Biochemist: An aspartate sits among the hydrophobic side chains on the helical face of our target, a bacterial nucleotidyltransferase, or possibly one domain of it. The binder is a nanobody, and numbering runs sequentially along each chain.

The target sequence is: MQTGLKNKIINIFEFTNEVNFNSFSKNRILQFAVIKNFEIIGEAANFLTNEFKEKYDEVNWRDIIGFRHVLVHGYYQINNEIVWKTIESDLLPLKNKVLALISDFE

The starting nanobody is: QVQLQESGGGLVQAGGSLRLSCAASGTIISNYPMGWYRQAPGKEREFVATIGLLGSTNYADSVKGRFTISRDNAKNTVYLQMNSLKPEDTAVYYCAVELGLDPDYDYWGQGTQVTVSS

Structure prediction before any mutation:
């Protein structure tokens, strides 16, 4: 499950590699792919046990799961600027925490 | 209509602590990044802290380690815990709902005064 979480975070970075906001905002397939990966990240986080999440509480599990709910009507209601801001400012810190977590767990 | 109401400011001795609150109405804060900014007399408004939708927090270097941003989605409220306060922290503190990449579209509170005396 933790490896699946990592892989979906990596997918978002791969999909947006060398992409700027203008390109992202004009590419509905890319937008959907990014949103879907965020939804899967939230599902993976929701599947983890409370004991696990308490042990690794440097990860903001509630916010990750909650972001999935923000995306429920997402494609029609999502502000692409908010999604992009999340990629730029939130996702890299999350990736680093997940990588550290996986290294410690294994 | 979005309204943001800051509270918790006041006069405090250097080394002391304050907790600022920002109660929101007309929006659900869990749908947006939230931030705290401050403006000292004669200075431009400066970034203090943000909390993103995935829960990552970012801080200005001048407050890192002393200030903590958090939110309570059930109360629709964002907090700024300010510890080890210094006179240079004196400013009007503003809460913001970040709607996108252009701050001209953000919603801002009216601000709360924080004064740190030596």
């Amino acid at each position: 499950m933790q490896t699946g979480l990592k892989n979906k975070i990596i997918n978002i970075f791969e999909f947006t590699n060398e992409v700027n906001f203008n390109s992202f905002s004009k590419n509905r397939i890319l937008q959907f792919a990014v949103i879907k990966n965020f939804e899967i990240i939230g599902e993976a986080a929701n599947f983890l046990t409370n004991e696990f999440k308490e042990k690794y509480d440097e990860v903001n599990w509630r916010d990750i799961i909650g972001f999935r709910h923000v995306l429920v009507h997402g494609y029609y209601q999502i502000n692409n600027e908010i999604v992009w801001k999340t990629i730029e400012s939130d996702l890299l810190p999350l990736k680093n925490k997940v990588l550290a977590l996986i290294s410690d767990f294994e | 209509q979005v309204q943001l109401q800051e509270s918790g400011g006041g006069l405090v001795q250097a080394g002391g602590s304050l907790r600022l609150s920002c109660a929101a109405s007309g929006t659900i804060i869990s749908n947006y990044p939230m931030g705290w900014y401050r403006q000292a007399p004669g200075k431009e408004r400066e970034f203090v802290a943000t909390i993103g939708l995935l829960g990552s927090t970012n801080y200005a270097d001048s407050v890192k380690g002393r200030f903590t941003i958090s939110r309570d989605n059930a109360k629709n409220t964002v907090y700024l815990q300010m510890n080890s306060l210094k006179p240079e922290d004196t400013a009007v503190y503003y809460c913001a709902v970040e709607l996108g990449l252009d701050p001209d579209y953000d919603y801002w509170g009216q601000g709360t005064q924080v004064t740190v005396s030596s």

How do they meet?

Structural biologist: Every structure and binding outcome here is a prediction from a modeled interface, not a measurement. That aspartate is the target's D90, which hydrogen-bonds to L53, L54 and S56 in the nanobody's CDR2. In CDR3, E98 forms a salt bridge with the target's K85, while L101 rests against the target's F21, E81, W84 and K85.

Biochemist: Every replacement is in the nanobody, with each variant built on the running best and compared with it. What does L54->M do in CDR2?

Structural biologist: It comes out about level in the prediction, so leucine stays. Both side chains lie against the target's I64, F67, T86 and D90, with methionine trading L91 for F38. The nanobody's G55 also gains backbone hydrogen bonds to the target's N60 and D90, without a net benefit. This hydrophobic patch seems to accept either residue.

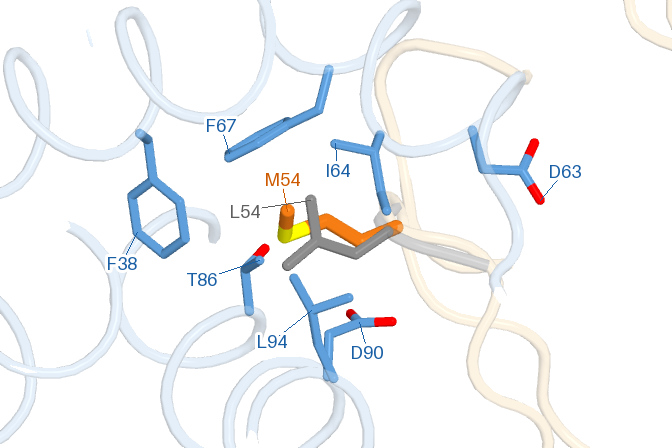
L54->M near target F38, I64, F67 and D90, with the old side chain gray, the new one orange and target residues blue. The close-ups each come from a single predicted structure, whose polar contacts are dashed; only those that persist from model to model count as bonds in the text.

Biochemist: What about N31->L + Y32->F in CDR1?

Structural biologist: That variant comes out far behind in the prediction, with no reliable placement on the target. The original residues only graze the target's V70 and I82, respectively. Both replacements remove polar groups, but such faint contacts don't explain the drop, and I can't separate their effects.

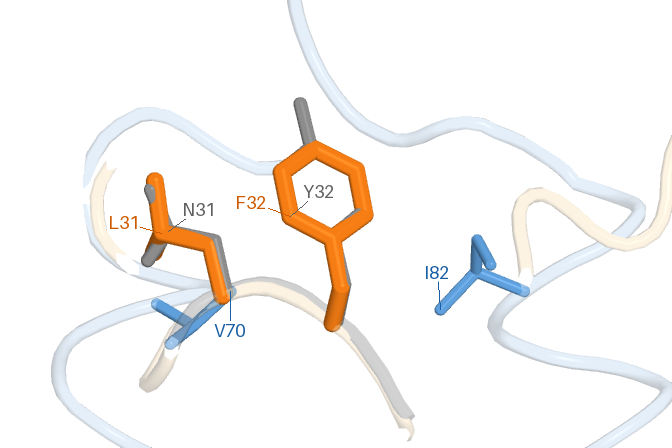
N31->L + Y32->F laid onto the earlier pose, near target V70 and I82.

Biochemist: And L53->I in CDR2 + G100->S in CDR3?

Structural biologist: The prediction puts the pair behind, and its position is uncertain. The nanobody's L53 normally lies against the target's F67, and G100 makes a backbone hydrogen bond to the target's K85. Isoleucine branches closer to the backbone, while serine restricts a backbone that glycine leaves flexible. Either could disturb the fit.

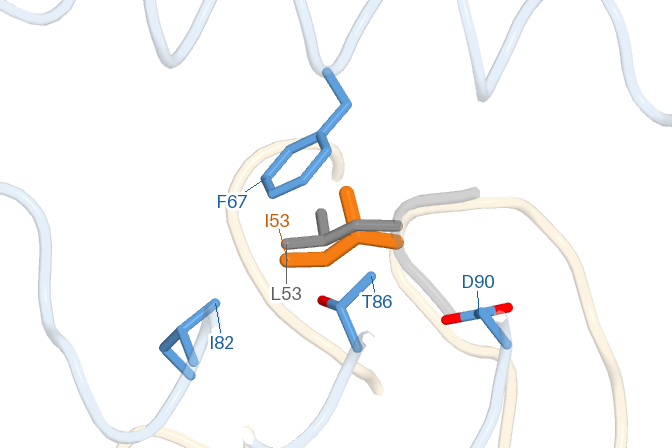
L53->I near target F67, I82, T86 and D90.

Biochemist: How does N58->Y in CDR2 fare?

Structural biologist: It falls far behind in the prediction. The asparagine just brushes the target's S89, and the tyrosine variant has no dependable bound arrangement. A large ring may be hard to accommodate there, though the contacts don't establish that.

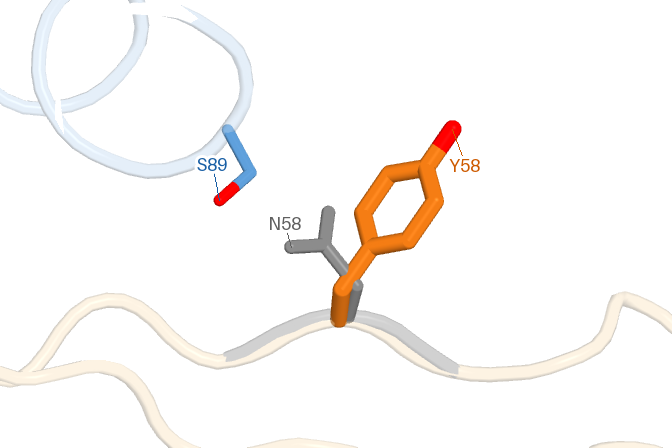
N58->Y laid onto the earlier pose, near target S89.

Biochemist: What happens with L53->M?

Structural biologist: This comes out ahead in the prediction and becomes the running best. Methionine keeps leucine's contact with the target's F67 and its backbone hydrogen bond to D90, and also reaches the target's I82. A longer, unbranched side chain probably spans those hydrophobic residues more easily.

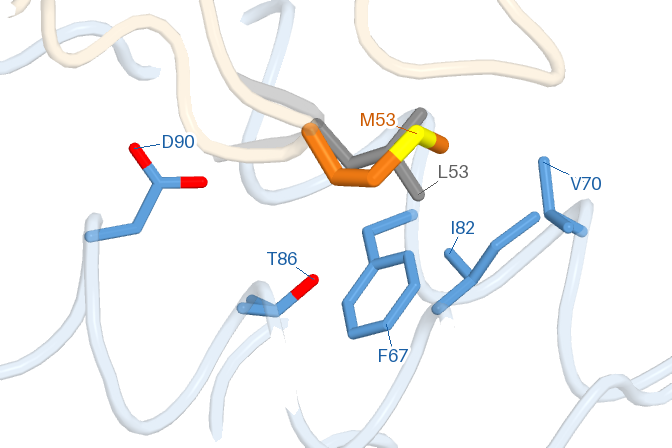
L53->M near target F67, V70, I82 and D90.

Biochemist: With M53 in place, what about L54->V + G55->F?

Structural biologist: Together they land far behind in the prediction, without a trustworthy pose. Valine may be too short for the patch that leucine covers around the target's I64, F67 and T86. Phenylalanine adds a ring where glycine skims the target's N60, D63 and D90. The cost could come from either.

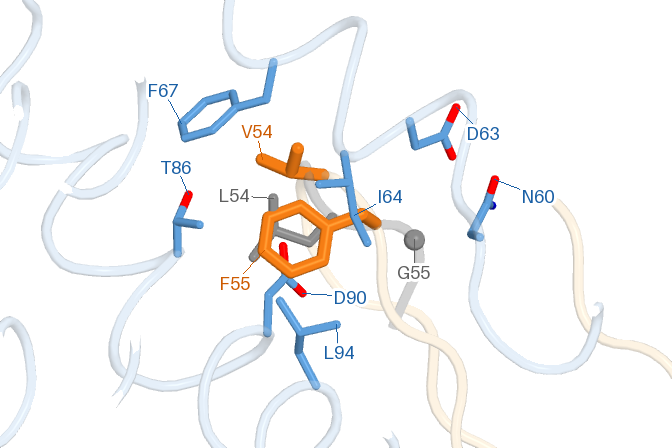
L54->V + G55->F near target N60, D63, I64, F67 and D90.

Biochemist: And G55->L alone?

Structural biologist: Far behind in the prediction too, with no convincing placement. Here the nanobody's L54 is intact, so replacing the glycine is enough. I infer that the loop needs either its small size beside the target's N60 and D63 or its backbone freedom.

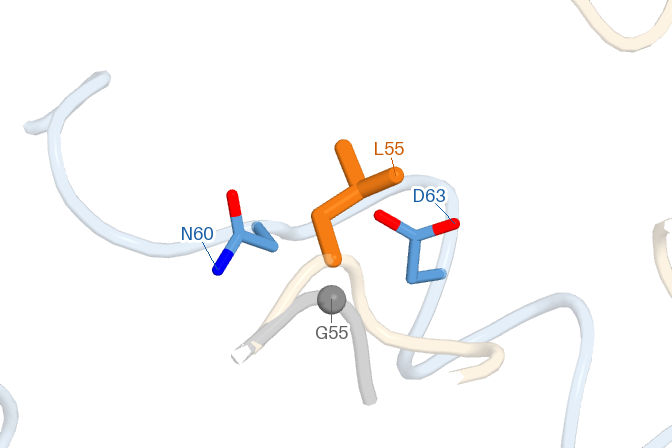
G55->L laid onto the earlier pose, near target N60 and D63.

Biochemist: What does G52->K do in the same loop?

Structural biologist: The prediction leaves it far behind. Glycine makes only glancing contact with the target's D90. Lysine might seem a natural partner for that acid, but the variant finds no reliable pose. Perhaps there is little room for a side chain here.

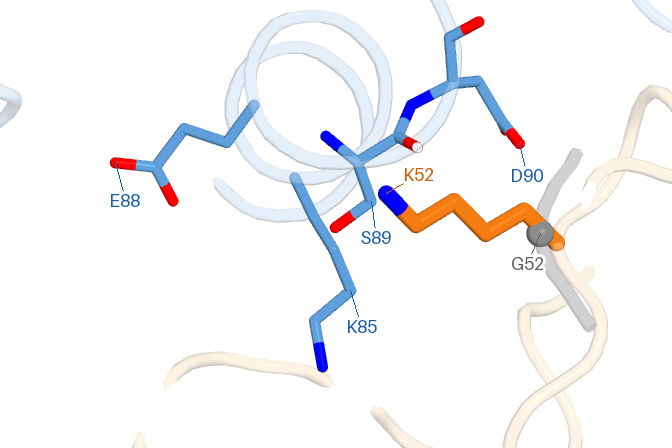
G52->K laid onto the earlier pose, near target K85, E88, S89 and D90.

Biochemist: Over in CDR3, how about L99->M?

Structural biologist: It moves ahead in the prediction, so M99 joins the running best. Both residues make the same backbone hydrogen bond to the target's N79. Elsewhere, the nanobody's E98 now packs against the target's K85, while S56 loses its backbone hydrogen bond to the target's D90. The loops may settle differently, but methionine's own contacts don't explain the gain.

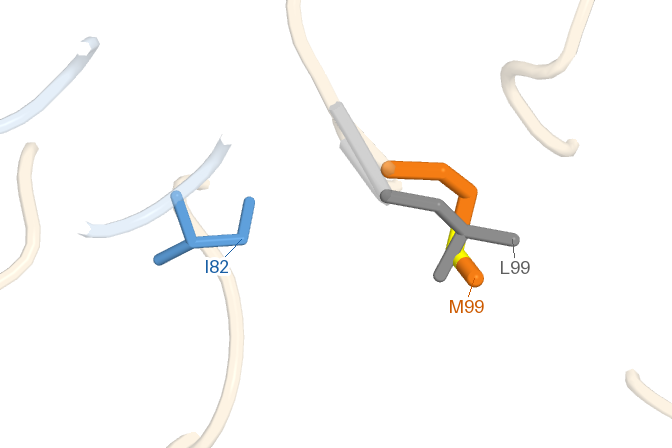
L99->M near target I82.

Biochemist: What about S56->E in CDR2?

Structural biologist: That comes out far behind in the prediction. Serine hydrogen-bonds to the backbone of the target's D90 and sits against D90 and P93. Glutamate is longer and charged, and this variant has no dependable pose to show how it would fit.

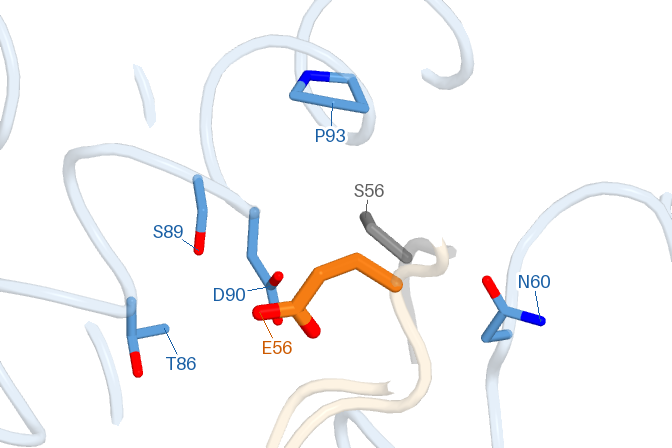
S56->E laid onto the earlier pose, near target N60, S89, D90 and P93.

Biochemist: And N31->Q + S56->E?

Structural biologist: The pair comes out ahead in the prediction, and both enter the running best. Like serine, the nanobody's E56 packs against the target's D90 and P93. It also forms a salt bridge with the target's K97, a hydrogen bond to N60 and a backbone hydrogen bond to D90. In the nanobody's backbone, L54 gains a hydrogen bond to the target's N60 and G55 gains one to D90, while M53 loses its bond to D90.

Glutamate's reach and charge plausibly suit that lysine, yet it comes out ahead only with Q31 present. That glutamine merely grazes the target's I82, where asparagine brushes V70 and I82, so the contacts don't explain the dependence.

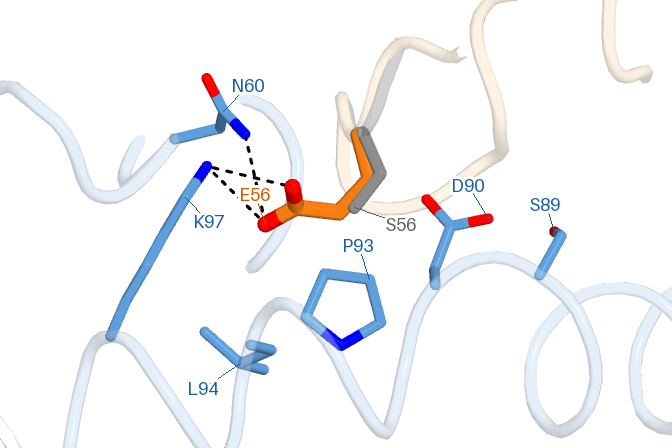
S56->E near target N60, D90, P93 and K97.

Biochemist: What comes of S30->M in CDR1?

Structural biologist: It is roughly even in the prediction, and serine stays. Serine hardly meets the target's V70, whereas methionine lies against both G66 and V70. Extra contact at this edge apparently adds little.

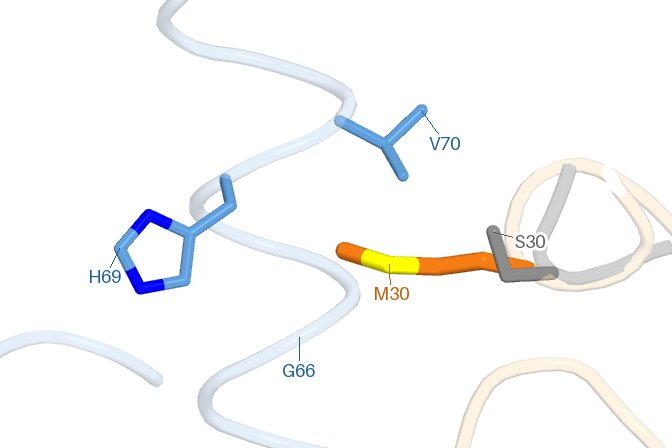
S30->M near target G66, H69 and V70.

Biochemist: How does G52->D compare?

Structural biologist: It ends up far behind in the prediction, with no reliable placement. An acid replacing glycine near the target's D90 could be repelled, but lysine fares poorly here too. Limited space or a need for glycine's flexibility would account for both.

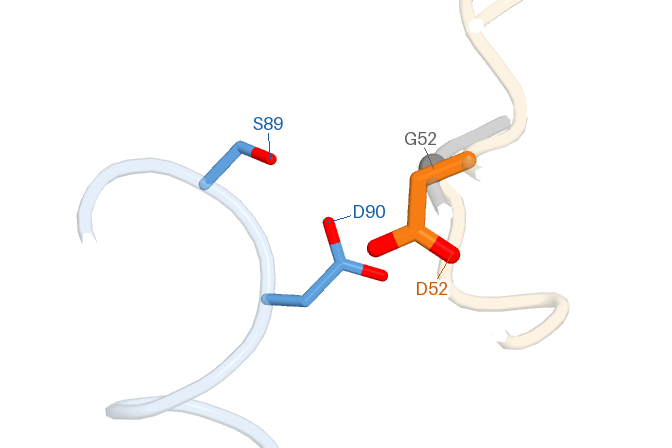
G52->D laid onto the earlier pose, near target S89 and D90.

Biochemist: And E98->D in CDR3?

Structural biologist: The prediction places it far behind. Glutamate both packs against the target's K85 and forms a salt bridge with it, while the aspartate variant can't be placed with confidence. Aspartate keeps the charge but is one carbon shorter, so reach probably matters.

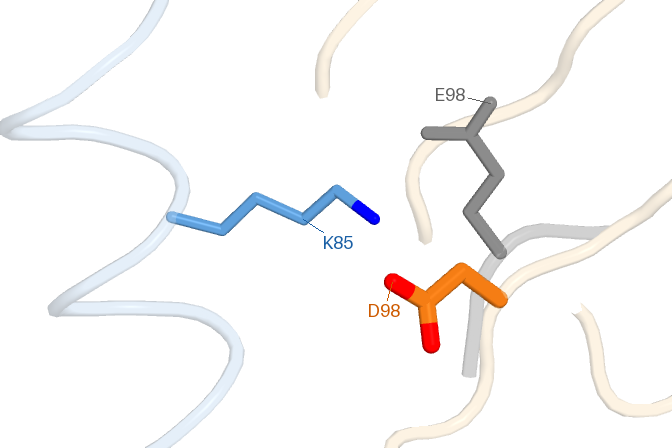
E98->D laid onto the earlier pose, near target K85.

Biochemist: What about L54->D + E56->Y?

Structural biologist: This variant trails far behind in the prediction and lacks a credible pose. Aspartate would bring charge to leucine's hydrophobic patch at the target's I64 and F67. Tyrosine cannot keep glutamate's salt bridge with the target's K97. Either change could be responsible.

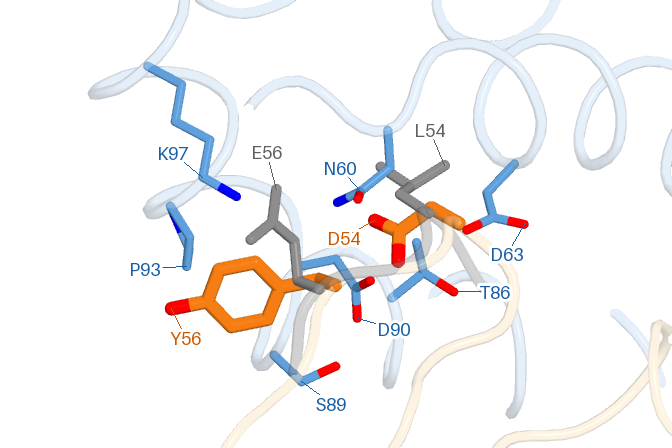
L54->D + E56->Y laid onto the earlier pose, near target N60, D90, P93 and K97.

Biochemist: And M53->K + E56->Y?

Structural biologist: Again far behind in the prediction, with its placement uncertain. Methionine in the running best lies against the target's F67, I82 and T86, a largely nonpolar setting that may not suit lysine's charge. The salt bridge to the target's K97 is also given up, so I can't assign the loss to one replacement.

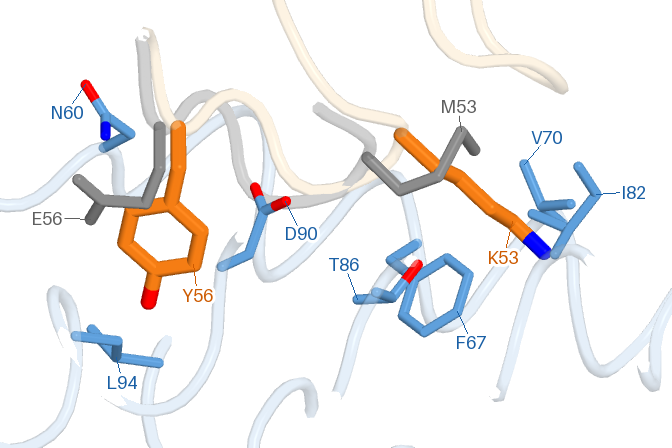
M53->K + E56->Y laid onto the earlier pose, near target N60, F67, I82 and D90.

Biochemist: How does L54->M + G55->Y do?

Structural biologist: It comes out far behind in the prediction, without a dependable pose. The nanobody's L54 and G55 both make backbone hydrogen bonds to the target's N60 and D90, which a bulky ring could disrupt. Methionine alone is neutral in the starting design, and every variant replacing G55 fares poorly, so I suspect tyrosine, though this pair doesn't isolate it.

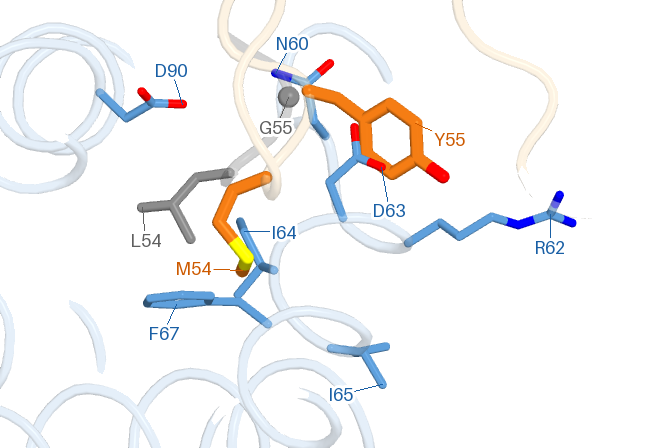
L54->M + G55->Y laid onto the earlier pose, near target N60, D63, I64, F67 and D90.

Biochemist: What does Q31->S do in CDR1?

Structural biologist: It drops far behind in the prediction and has no reliable placement. Glutamine's light touch on the target's I82 doesn't explain that. The result does echo the S56->E variants: with E56 in the nanobody, glutamine at 31 does much better than asparagine or serine.

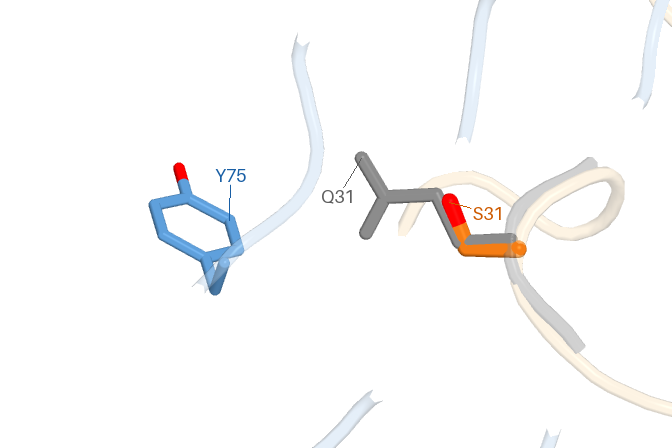
Q31->S laid onto the earlier pose, near target Y75.

Biochemist: Which design is best overall?

Structural biologist: The one carrying N31->Q + L53->M + S56->E + L99->M. It comes out far ahead of the start in the prediction, although confidence in its modeled interface is only moderate.

Its sequence is: QVQLQESGGGLVQAGGSLRLSCAASGTIISQYPMGWYRQAPGKEREFVATIGMLGETNYADSVKGRFTISRDNAKNTVYLQMNSLKPEDTAVYYCAVEMGLDPDYDYWGQGTQVTVSS

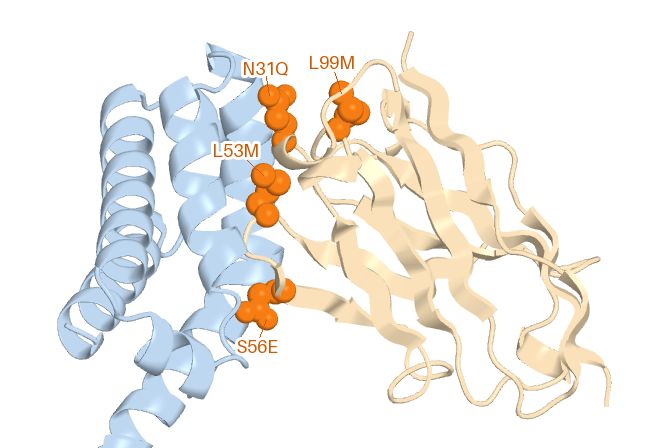
The whole final complex, with the target pale blue, the nanobody pale orange and the side chains that differ from the start as orange spheres.

Biochemist: So what does this target want from a binder?

Structural biologist: In CDR2, the predictions favor hydrophobic side chains over the target's I64, F67 and I82, with methionine at 53 and leucine or methionine at 54. They favor glycine at 52 and 55, with the backbone at 54 and 55 hydrogen-bonding to the target's N60 and D90. Glutamate at 56 reaches the target's K97, but is favored only alongside glutamine at 31.

In CDR3, they favor glutamate at 98 for the target's K85 and methionine at 99. The best design also keeps G100 bonded to that lysine, L101 against the target's F21 and W84, and CDR1's Y32 and P33 against the target's I82, though none of these is varied alone.

The predictions argue against charged side chains at 52, bulk at 55, tyrosine at 58 and a shorter acid at 98. Charge at 53 or 54 also looks unfavorable, but that evidence comes only from paired replacements.